# Fitting a minibinder to a helical patch on a UPF0302 protein

The target was a UPF0302 domain-containing protein from Staphylococcus, possibly just one domain of it. Its site was a helical surface mixing aromatic and polar side chains.

Target sequence: MFEETLDYAKKSFIEYLLFRYPFKSRISVWILNYLKSDRDFLNHIHFVDQIVPGHPTLEMSISHSSQHAIRYTDNNVTLIDSNAIFNTILQNDCHVDIKIHFPNSKYRDQRLDHLLLYQLLNAHHDKGYLHDVYDIEISQSVKRYLIHYLKSQIDLTLMMNEKQQFQYFSKLLNTIQFKEYE

Starting 72-residue minibinder: MKKRRPLNEEEQFIVSIKGMSIDLFVEGLEYFKKNLSKKRFKKTLRKILKEAESLGPDHEEKAYWAKKFLKE

The binder's first two helices gathered around the target's W30, while its N-terminal loop ran past the target's N87, L90 and Q91. Each candidate was made from the best design so far, called the working design. Nothing was measured in a lab: all structures and effects on binding were computed.

## 1. M20N and Y31K

In this variant, the binder's predicted hold on the target was far weaker. The binder's loop residue M20 had rested against the target's W30 and N33, while Y31, in helix 2, hydrogen-bonded to the target's R26. Asparagine offers less greasy surface and lysine may repel arginine, so either mutation could have been responsible.

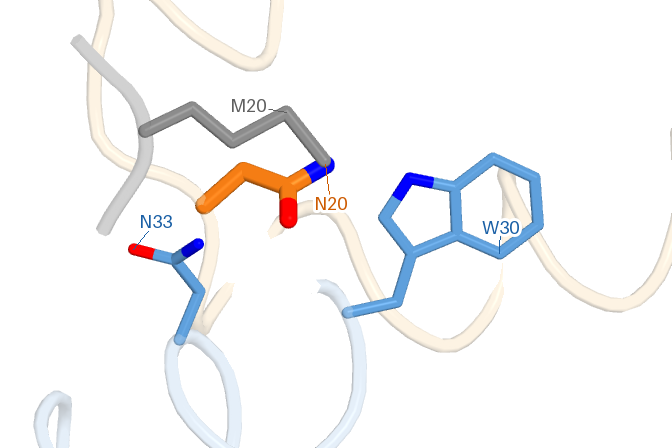
M20N beside the target's W30 and N33, with the old side chain gray, the new one orange and target residues blue. In every panel, a dashed line is a polar contact in that particular model; a bond that most other predictions lack is treated as absent in the text.

## 2. R4A and Q12G

Once these mutations were introduced, modelled binding became much weaker. The binder's R4 had bonded to the target's Q91 through its loop backbone, which alanine retains. Q12, in helix 1, had hydrogen-bonded to the target's N83 and leaned on F86. Glycine removes that side chain and tends to loosen helices, making it the likelier, though unproven, cause.

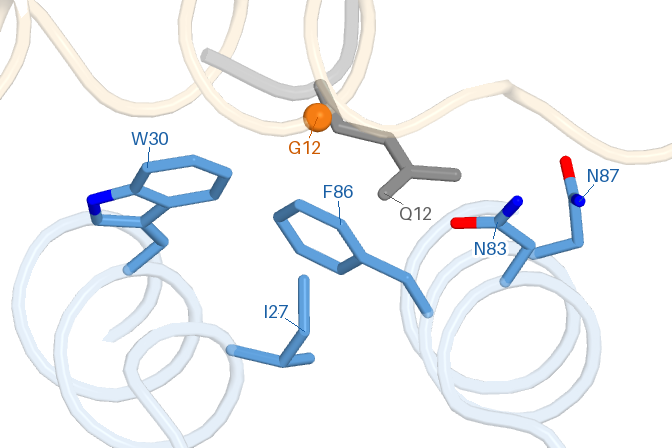
Q12G near the target's N83 and F86.

## 3. R4K

The R4K candidate was predicted to bind about as well as the working design, which stayed in place. Lysine kept both the positive charge and the backbone hydrogen bond to the target's Q91.

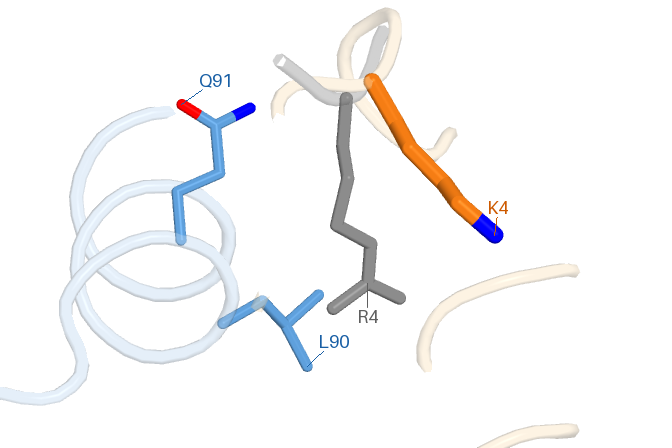
R4K beside the target's L90 and Q91.

## 4. G19Y

With G19Y, the computed hold was far weaker. The binder's G19, in helix 1, had made a backbone hydrogen bond to the target's K36. Glycine lets a backbone approach very closely, and a tyrosine ring probably had no room, although the variant yielded no reliable bound structure to check.

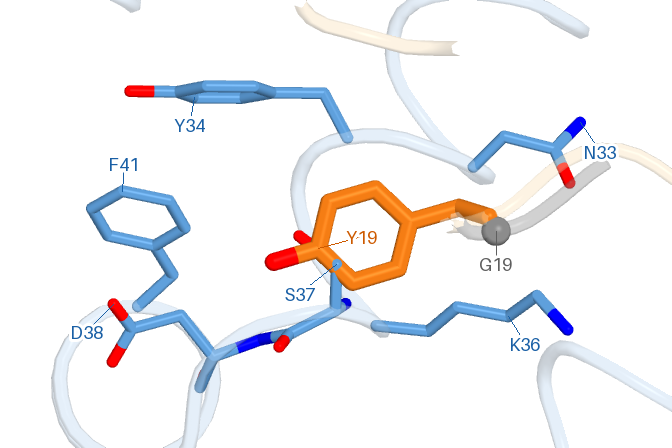
G19Y laid onto the earlier pose, near the target's N33, K36 and S37.

## 5. L7F and Y31Q

These mutations made the design a weaker binder in the prediction. The binder's loop residue L7 had touched the target's L90 and bonded through its backbone to N87. Phenylalanine may have fitted poorly there, or glutamine may have lacked the broad ring that the binder's Y31 laid against the target's R26.

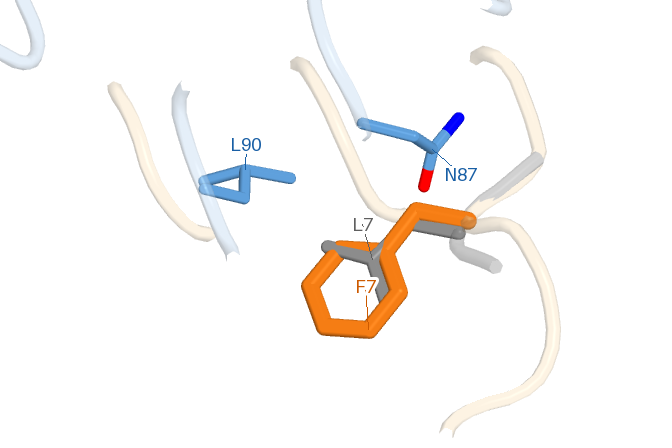
L7F beside the target's N87 and L90.

## 6. G19L and L24S

This candidate was expected to bind far less avidly than the working design. Leucine again added bulk where the binder's glycine had approached the target's K36. In helix 2, serine replaced the leucine that had met the target's V29, so crowding and lost hydrophobic contact may both have contributed.

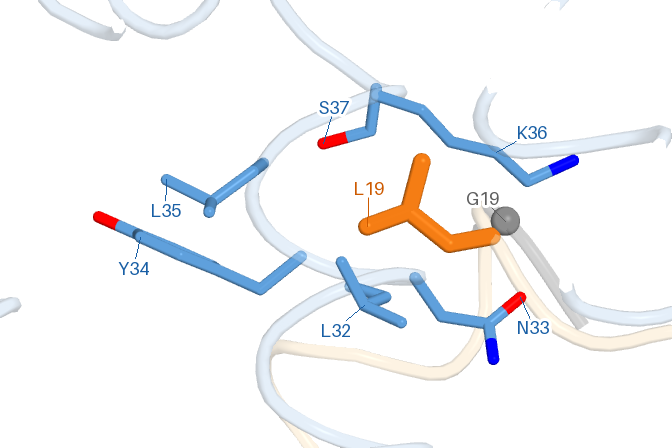
G19L laid onto the earlier pose, near the target's N33, K36 and S37.

## 7. M1L

In the M1L variant, the predicted hold was essentially unchanged, and the mutation was not kept. The binder's first residue had only grazed the target's Q91 and D93, and leucine found no lasting contact, suggesting that this tip contributed little.

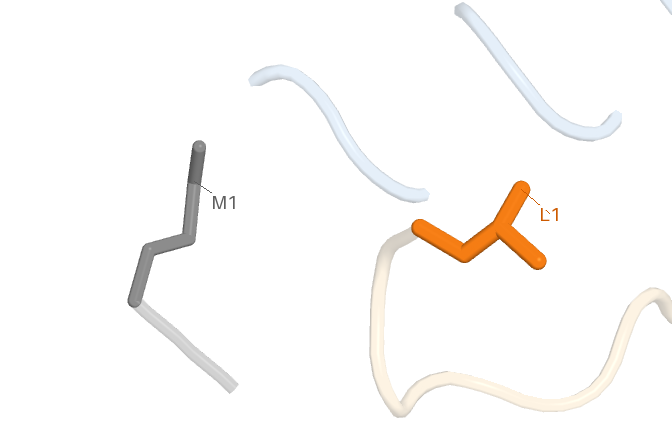
M1L with the old binder laid onto the new pose and no target residue near enough to draw.

## 8. S16R and G19S

Once this pair entered helix 1, modelled binding became much weaker. The binder's S16 had nestled against the target's W30 and hydrogen-bonded to its backbone. Arginine was probably too long for that niche, and even serine may have crowded the binder's position 19.

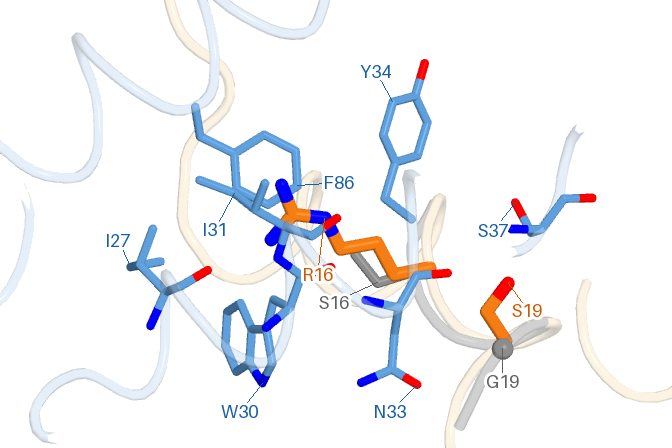
S16R and G19S laid onto the earlier pose, near the target's W30, N33 and S37.

## 9. L7A and M20L

This candidate was predicted to bind far less avidly than the working design. Alanine shortened the binder side chain that had reached the target's L90. Leucine kept position 20 hydrophobic, but its branched shape may not have followed the target's W30 and N33 as flexible methionine did. The two effects could not be separated.

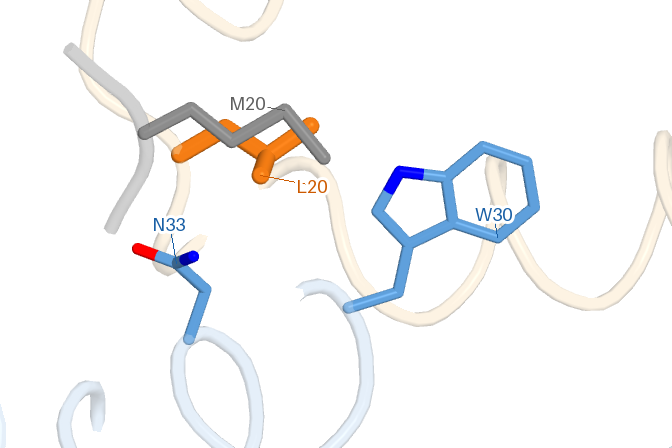
M20L beside the target's W30 and N33.

## 10. F13L

With F13L, the computed grip was weaker, and the binder's placement became uncertain. F13, in its first helix, had pressed against the target's W30. In that arrangement, an aromatic ring plausibly suited tryptophan better than a smaller aliphatic group.

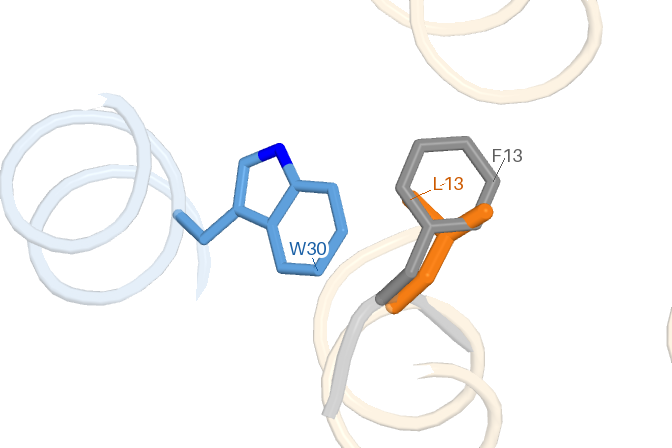
F13L beside the target's W30.

## 11. Q12K

Introducing Q12K produced a weaker binder in the model. Neutral glutamine had sat against the target's N83 and F86, while the lysine variant could not be placed reliably. A charge may have been costly in this partly hydrophobic spot.

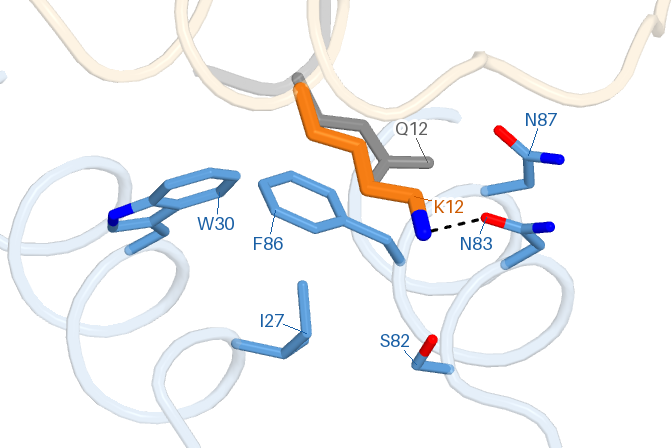
Q12K near the target's N83, F86 and N87.

## 12. L7Y and F13I

This candidate was expected to bind about as well as the working design and was not adopted. It sat differently, however: the binder's Y7 met the target's H95 instead of N87 and L90, and I13 left the target's W30 to brush L120. The tie therefore did not show that the original interface tolerated these mutations.

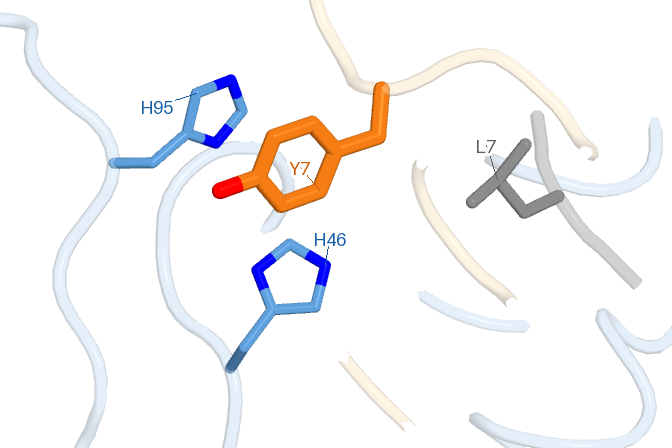
L7Y near the target's H46 and H95, with the old binder laid onto the new pose.

## 13. S16N

In the S16N variant, the predicted hold was far weaker. Asparagine can hydrogen-bond too, but it is larger than the serine that had reached the backbone of the target's W30. As with arginine, limited space was a plausible explanation.

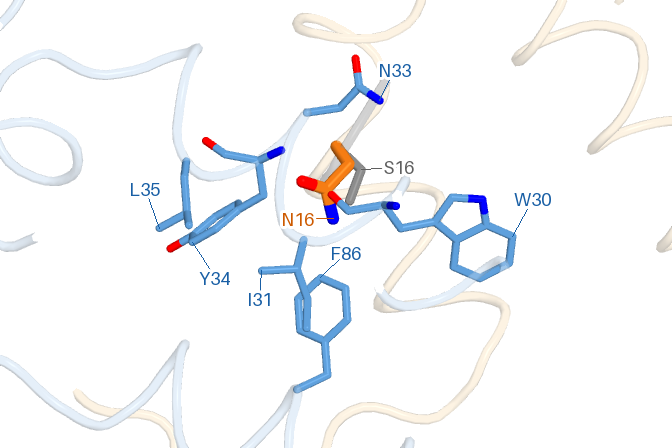
S16N laid onto the earlier pose, near the target's W30, N33 and Y34.

## 14. P6N and L24F

Once these mutations were introduced, the design became a far tighter binder in the prediction. The binder's P6 had only skimmed the target's N87, whereas N6 settled against it. In helix 2, F24 kept the contact with the target's V29 and also reached the target's L18. A more pliable loop, wider hydrophobic coverage or both could explain the gain. This candidate became the working design.

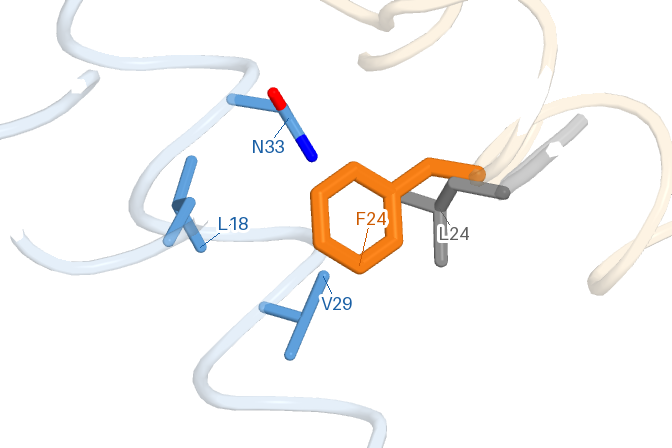
L24F beside the target's L18, V29 and N33.

## 15. N6A and S16N

This candidate was predicted to bind far less avidly than the new working design. Alanine trimmed the binder side chain lying against the target's N87. Since S16N alone had already been very damaging beside the target's W30, the result said little about position 6.

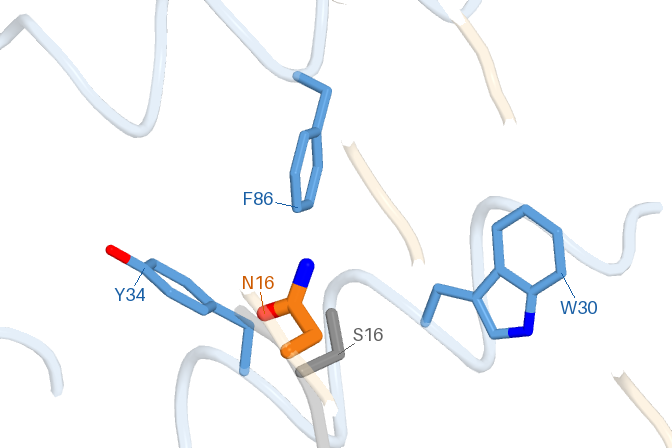
S16N near the target's W30, Y34 and F86.

## 16. R4K

With R4K in the new background, the modelled hold was again about the same. Arginine had only brushed the target's Q91 here, and lysine restored a backbone hydrogen bond to it. That bond brought no clear benefit, and the binder kept R4.

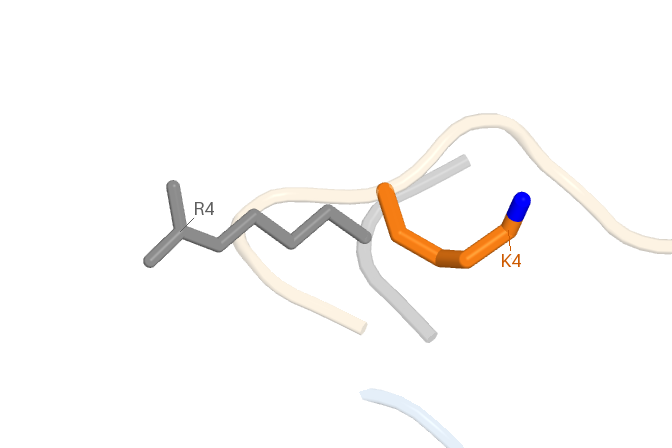
R4K, with no target residue near enough to draw.

## 17. Q12L

Once Q12L was introduced, predicted binding became tighter. Leucine gave up the hydrogen bond to the target's N83 but lay against both N83 and F86. Nearby, the binder's V15 traded contact with the target's Y34 for L90. Alongside the glycine and lysine results, this suggested that uncharged bulk mattered more here than the hydrogen bond. The mutation was kept.

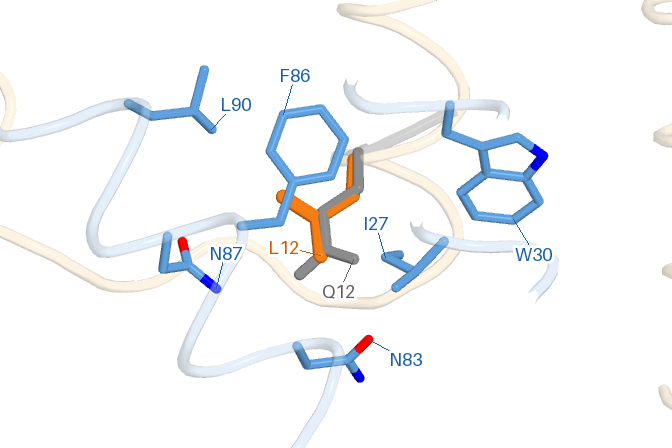
Q12L near the target's N83, F86 and L90.

## What this target wants from a binder

The best design carried P6N, Q12L and L24F. It had a confidently modelled interface and was predicted to bind far better than the start.

Final sequence: MKKRRNLNEEELFIVSIKGMSIDFFVEGLEYFKKNLSKKRFKKTLRKILKEAESLGPDHEEKAYWAKKFLKE

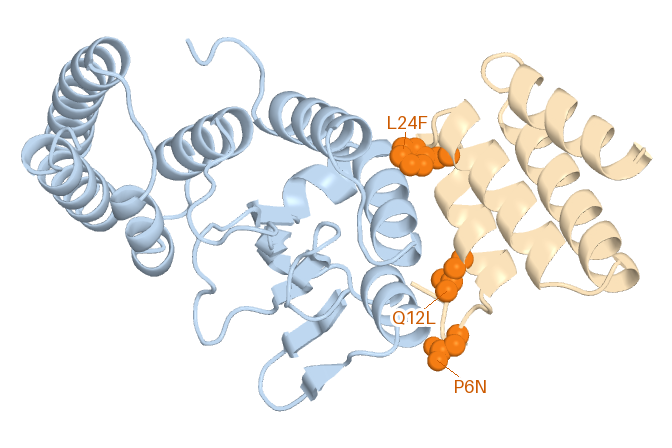
The final complex, with the target pale blue, the binder pale orange and side chains that differ from the start as orange spheres.

The predictions favored surrounding the target's W30, here with the binder's E9, F13, S16, M20, Y31 and F32. Among these, single mutations supported an aromatic ring at 13 and a small hydrogen-bonding serine at 16. M20 and Y31 were changed only in pairs, and E9 and F32 never were.

Around that core, the predictions favored leucine at binder position 12, against the target's F86. They also favored the combination of an aromatic F24, spanning the target's L18 and V29, with a polar N6, which in the final model touched the target's N87 and hydrogen-bonded to Q91.

They argued against a positive charge at binder position 12 and, most strongly, against enlarging S16 or G19. Hydrophobic bulk appeared useful where there was room, while the closest approaches called for small residues.